Researcher: The target is MraZ, a bacterial transcriptional regulator. Where does the binder sit on it?

Target sequence: MAGLLGFYQRSLDDKGRLVLPPELRNRLDPQVVMSRWYDNSLALFREAEYSRFAASLHRLGSSDPKIRTARREIFGGACLVGIDAQGRMSVPERLLEGVLMDREKDRDLVLLGDWNKVLIHSGLRYTDMARKDQVNLDEALSSVEMSAREGLPPEDNEEEIVTVSG

Starting minibinder: SDYSKLSKAEQRAFLKYLEKAMKKANAARIKAPQKYLKKHAKMPKSEQDAYKAKFLKVLKVHQKNFALIYVAMFDLRALL

Predicted complex (target, then binder):
């Protein structure tokens, strides 16, 4: 069972298209479900994974009008998107409006593999989220380089402590 | 950090360093769980799922570090 993994930087082209990294594309179907997600992001799912998610959400019931509205936003906004032979896919304009801070200037995206889905963030929003932490860059780099050298996170701790402070 | 005090050559060199560090770390993180699960393929599925959950918790901590490195790269690119 192959998880969707990794951290990637991609740019939208003028037509609202992006090229998926091969590491993600090779683990996705030729068509994927794209949906609104938390934190002004988008999620890409394999169709089977989205069906499981949708069934799970449906079982929560609908007596609360706010839950019904949230489900309509998530399900009503979802769409099936094809990935072409070059790994390009188009992001519908209506979904970009919920993600980008500036439609013309905010074209840099961060893609995160999150095992059963890919998350897509605006680069601008992603930096805004990260700047709220007071973390020392040198310590972050050391932690990342140590992990890269040895592969998987080096400690078997329940929480790997990133020894970083700014 | 105020990267505007660096020369353009220093800004480019630091950006290139950060990009290499991220690429190397990223490649290792993509491959490591696949190697582990393949090596321990006889492990019960419930134990494989437990490993995946543990890996994802640690990955989220490392994603925070990646985010800070990304901010540094973003700021350097804005200067260049």
């Amino acid at each position: 069972m192959a998880g969707l993994l990794g951290f990637y930087q991609r740019s939208l082209d003028d037509k609202g298209r992006l090229v998926l990294p091969p590491e993600l594309r090779n683990r996705l179907d030729p068509q994927v479900v794209m949906s609104r997600w938390y934190d002004n992001s988008l999620a890409l799912f394999r169709e089977a994974e989205y069906s499981r998610f949708a069934a799970s959400l449906h079982r929560l019931g609908s007596s609360d009008p706010k839950i019904r509205t949230a489900r309509r936003e998530i399900f009503g906004g979802a769409c099936l998107v094809g990935i072409d032979a070059q790994g390009r896919m188009s992001v519908p304009e209506r979904l970009l409006e919920g993600v980008l801070m500036d439609r013309e200037k905010d074209r840099d995206l961060v893609l995160l593999g999150d095992w059963n889905k890919v998350l897509i963030h605006s680069g601008l929003r992603y930096t805004d989220m990260a700047r709220k932490d007071q973390v020392n860059l040198d310590e972050a780099l050391s932690s990342v380089e140590m992990s890269a050298r040895e592969g998987l996170p080096p400690e078997d701790n329940e929480e790997e402590i990133v020894t970083v402070s700014g | 950090s105020d990267y505007s005090k660096l020369s353009k050559a220093e800004q480019r060199a630091f950006l290139k360093y950060l990009e290499k560090a991220m690429k190397k770390a990223n490649a290792a993180r993509i491959k490591a769980p696949q190697k582990y699960l393949k090596k321990h393929a006889k492990m019960p599925k419930s134990e494989q799922d437990a490993y995946k959950a543990k890996f994802l918790k640690v990955l989220k901590v490392h994603q925070k570090n990646f985010a800070l490195i990304y901010v540094a790269m973003f700021d350097l690119r804005a200067l260049l």

Modeller: Its two helices lie against a site made of MraZ strands, helices and loops. All structures and binding outcomes here are computed, not measured. Each mutant is compared with the best design so far, the reference.

Researcher: Binder His62 hydrogen-bonds to target Ser147 and touches Pro153. Should I worry that His62→Phe might wreck binding?

Modeller: No, binding is predicted to improve, and this becomes the reference. Phe62 rests against target Ser147, suggesting that a nonpolar ring serves better here than the hydrogen bond.

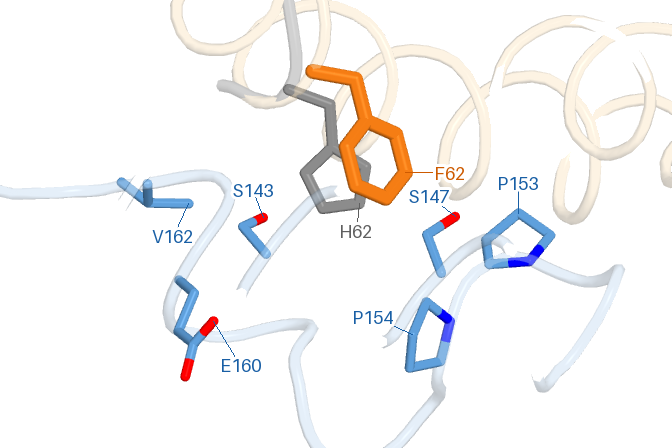
His62→Phe near target Ser147 and Pro153, with the old side chain gray, the new one orange and target residues blue. In every panel, a dashed line is a polar contact in that particular model; some don't hold up in repeat predictions, and the text doesn't count them.

Researcher: Binder Pro33 touches target Leu5. Does Pro33→Tyr bind more tightly than the reference?

Modeller: No, it is predicted to bind far less tightly, so the reference stands. No reliable pose emerges, leaving no contacts to explain why.

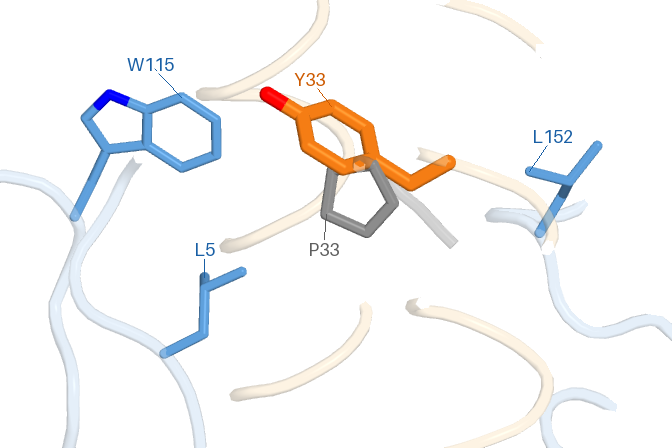
Pro33→Tyr laid onto the reference pose, near target Leu5, Trp115 and Leu152.

Researcher: Binder Leu68 meets target Ala130, Val135 and Ala140. How does Leu68→Pro affect the favourability of binding?

Modeller: It is essentially unaffected in the prediction, so leucine stays. Proline still reaches target Val135 and Ala140, which may help offset its usual cost in a helix.

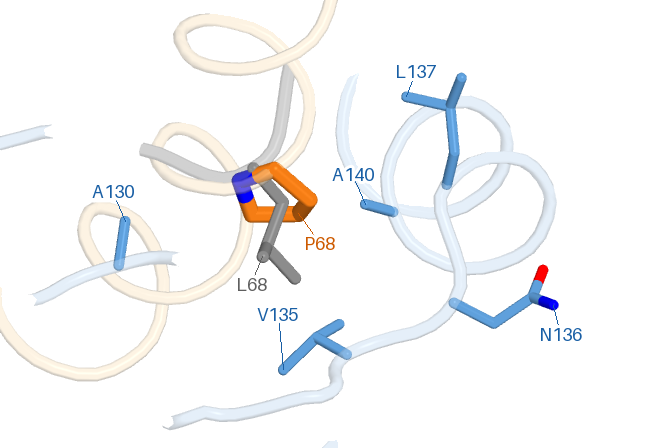
Leu68→Pro beside target Ala130, Val135 and Ala140.

Researcher: Pro33→Tyr/Leu68→Ala alters both the contact with target Leu5 and the patch around Val135. Is binding at risk?

Modeller: No, it is predicted to strengthen, and both changes enter the reference. The pose shifts: Tyr33 hydrogen-bonds to the backbone of target Gly3 and lies against Leu5 and Trp115, while Ala68 touches target Val135. Since tyrosine alone fares badly, the smaller residue at 68 may permit a pose that accommodates it.

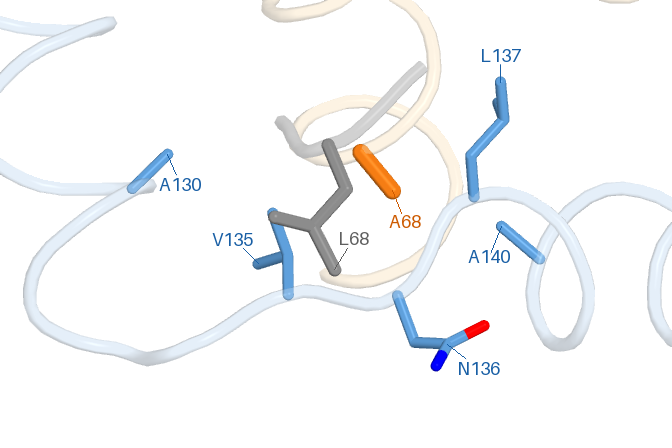
Leu68→Ala beside target Ala130, Val135 and Ala140.

Researcher: Binder Val58 only grazes target Leu152. Does Val58→Ile give a tighter complex?

Modeller: No, predicted binding is about as tight, and valine stays. Isoleucine reaches target Pro153, apparently for little net benefit.

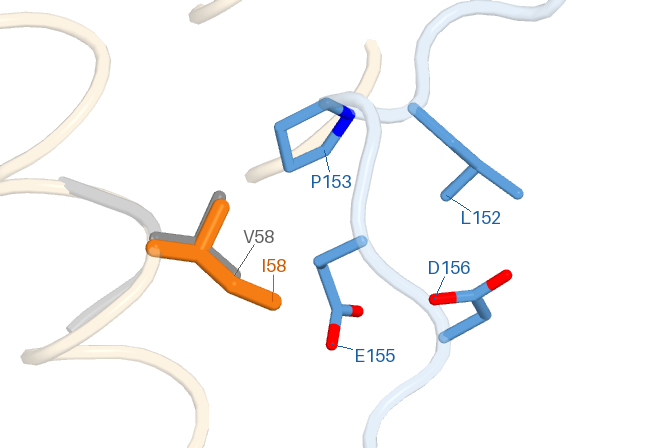
Val58→Ile near target Leu152 and Pro153.

Researcher: Binder Leu56 leans on target Trp115, and binder Asp75 forms a salt bridge with target Arg131. What does Leu56→Val/Asp75→Gln do to binding energetics?

Modeller: They are predicted to become less favourable, so neither change is kept. Val56 has no steady partner, and neutral Gln75 only brushes target Arg131. Lost packing, lost charge pairing or both could be responsible.

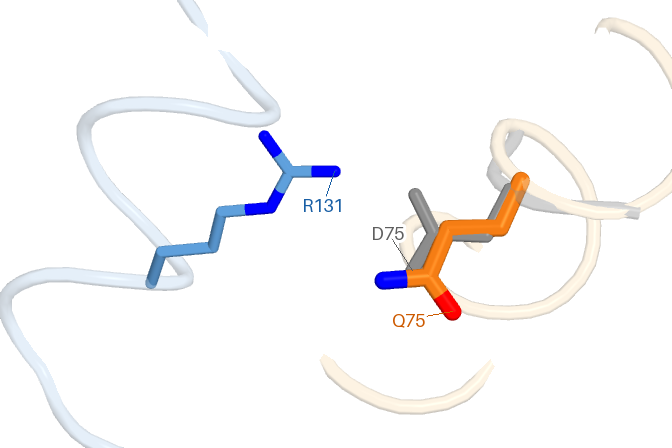
Asp75→Gln beside target Arg131.

Researcher: Binder Tyr17 sits against target Leu141. Could Tyr17→Phe harm binding?

Modeller: The prediction leaves binding much as it is, and tyrosine stays. Phenylalanine keeps that contact, so the hydroxyl seems dispensable in this pose.

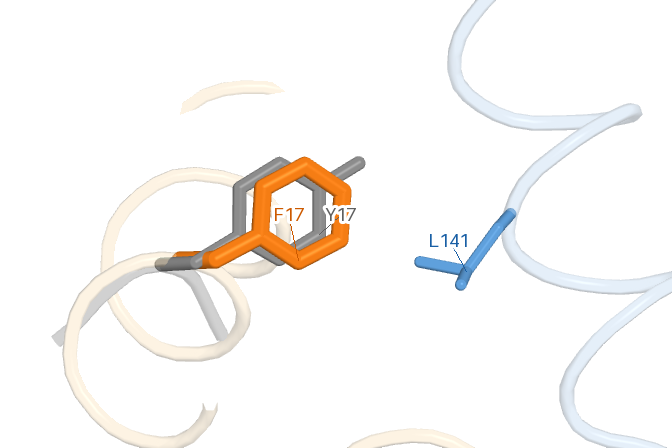
Tyr17→Phe beside target Leu141.

Researcher: Binder Leu59 contacts target Leu5 and Trp115, while binder Ala67 meets target Tyr126. Does Leu59→Phe/Ala67→Ile tighten binding?

Modeller: No, predicted binding is far weaker, and both are dropped. Phe59 keeps target Leu5 but loses Trp115, while Ile67 adds target Ala130. The extra bulk may disturb the fit, though neither change can be blamed alone.

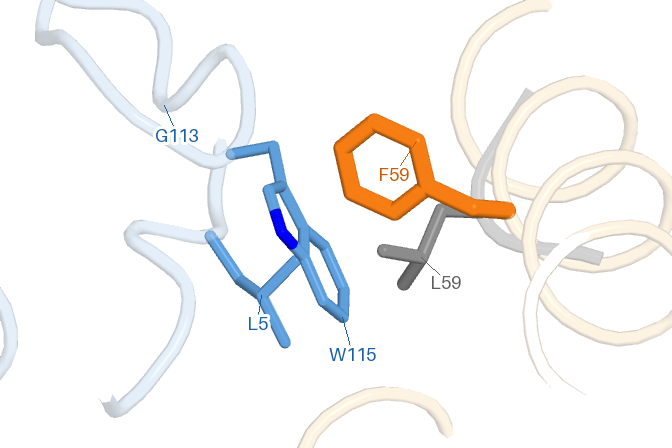
Leu59→Phe near target Leu5, Gly113 and Trp115.

Researcher: Binder Phe55 rests on target Trp115. How favourable is binding with Phe55→Leu?

Modeller: About as favourable as before, by prediction, so phenylalanine stays. The pose shifts, but leucine still meets the tryptophan, suggesting that this contact needs no aromatic partner.

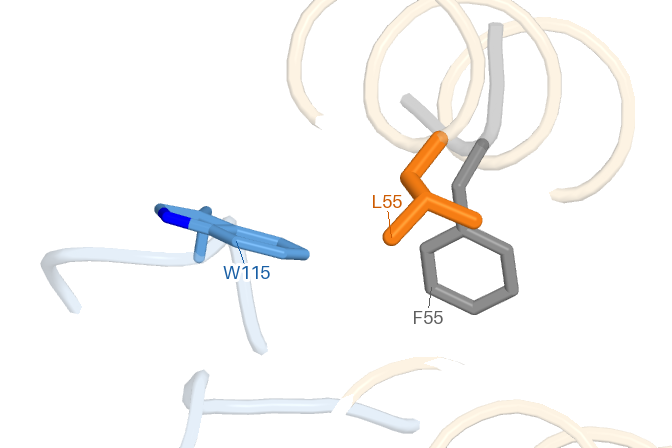
Phe55→Leu beside target Trp115.

Researcher: Binder Lys24 touches target Val144 and Ala148 and forms a salt bridge with Glu145. Binder Phe74 covers target Gly123, Leu124 and Thr127. Should Lys24→Ala/Phe74→Tyr concern me?

Modeller: No, computed binding hardly moves, and the reference stands. Tyr74 covers the same patch, while Ala24 just skims target Val144. The salt bridge may matter little, unless the changes offset each other.

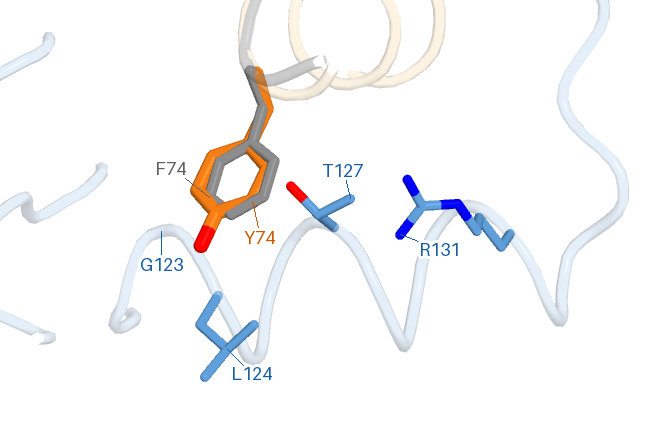
Phe74→Tyr near target Gly123, Leu124 and Thr127.

Researcher: Binder Tyr70 nestles among target Phe7, Gln9, Val110, Gly123 and Tyr126. Does Tyr70→Ile hold the target more tightly?

Modeller: No, far less tightly in the prediction, so tyrosine stays. The binder adopts a different pose, with no lasting target contact from Ile70. A shorter, branched side chain probably cannot span the target's strands and helix as the ring does.

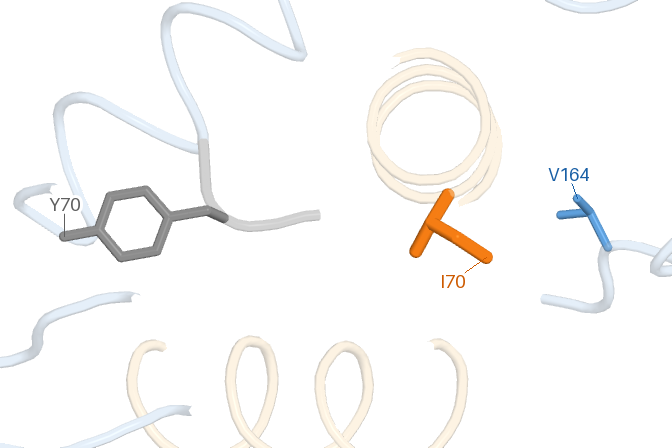
Tyr70→Ile near target Val164, with the old binder laid onto the new pose.

Researcher: Binder Phe74 still covers target Gly123, Leu124 and Thr127. How does Phe74→Asn affect the thermodynamics of binding?

Modeller: Little difference is predicted, and phenylalanine stays. Asparagine hydrogen-bonds to target Thr127, perhaps compensating for the lost packing.

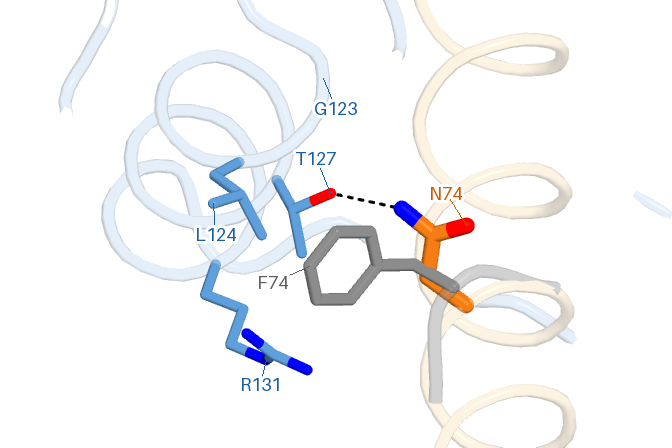
Phe74→Asn near target Gly123, Leu124 and Thr127.

Researcher: Binder Phe62 lies against target Ser147. Might Phe62→Tyr spoil binding?

Modeller: No, it is expected to stay about level, and the reference is unchanged. Tyrosine touches target Pro154 instead, apparently an even trade.

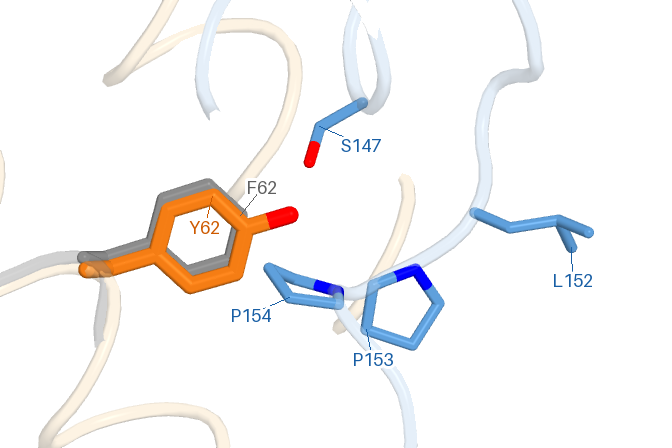
Phe62→Tyr near target Ser147 and Pro154.

Researcher: Binder Phe55 contacts target Trp115. Is Phe55→Pro a tighter binder than the reference?

Modeller: No, it is predicted to be weaker and is set aside. Proline still touches the tryptophan, so that contact doesn't explain the loss. With leucine tolerated here, strain on the binder helix is a plausible cause.

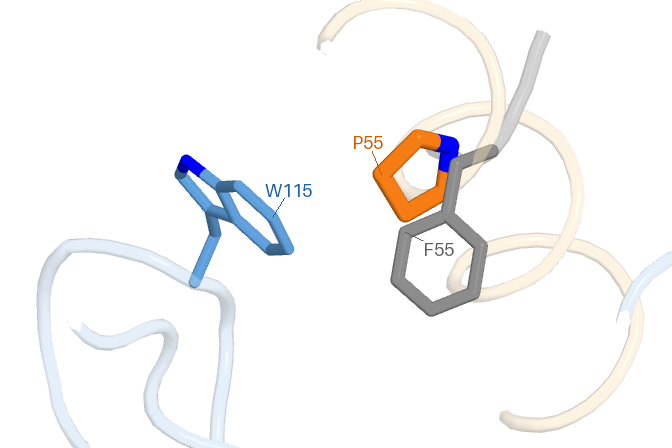
Phe55→Pro beside target Trp115.

Researcher: Binder Ile30 scarcely reaches target Glu23. What happens to the favourability of binding with Ile30→Glu?

Modeller: It is predicted to rise, and this becomes the reference. Glu30 forms a salt bridge with target Arg27, and binder Arg29 gains a hydrogen bond to target Tyr8. A carboxylate probably suits this charged patch better than a hydrocarbon.

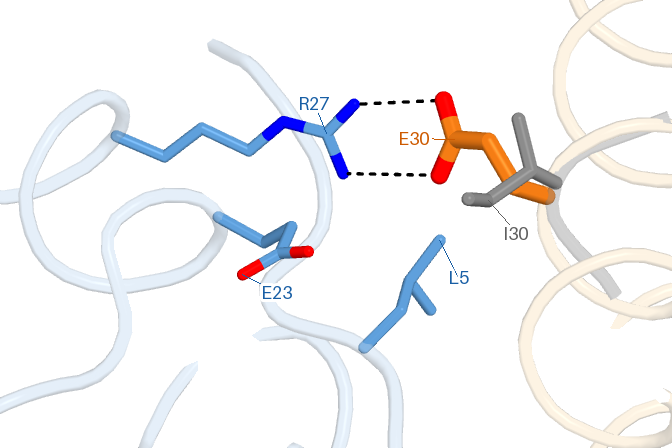
Ile30→Glu near target Leu5, Glu23 and Arg27.

Researcher: Which design is best overall?

Modeller: The one carrying Ile30→Glu/Pro33→Tyr/His62→Phe/Leu68→Ala. It is predicted to bind far better than the start, with a confidently modelled interface.

Its sequence: SDYSKLSKAEQRAFLKYLEKAMKKANAAREKAYQKYLKKHAKMPKSEQDAYKAKFLKVLKVFQKNFAAIYVAMFDLRALL

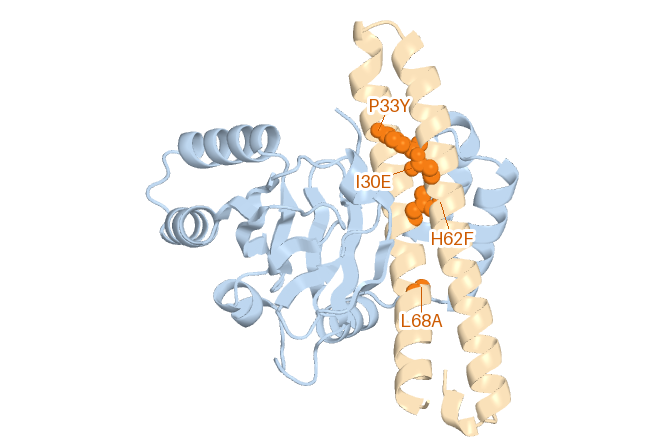
The final complex, with the target pale blue, the binder pale orange and side chains that differ from the start as orange spheres.

Researcher: What does this target want from a binder?

Modeller: The predictions favour binder Tyr70 seated between the target's strands and helix, an acidic residue at 30 facing target Arg27, and phenylalanine or tyrosine at 62. They favour Tyr33 when paired with the small Ala68. Target Trp115 is best served by hydrophobic binder residues: phenylalanine or leucine at 55, with leucines kept at 56 and 59. Binder positions 17, 58 and 74 tolerate the alternatives tried.

The predictions argue against isoleucine at binder position 70, proline at 55, and Tyr33 alongside Leu68. They also disfavour enlarging 59 and 67 together, or shortening Leu56 while removing the charge that pairs Asp75 with target Arg131.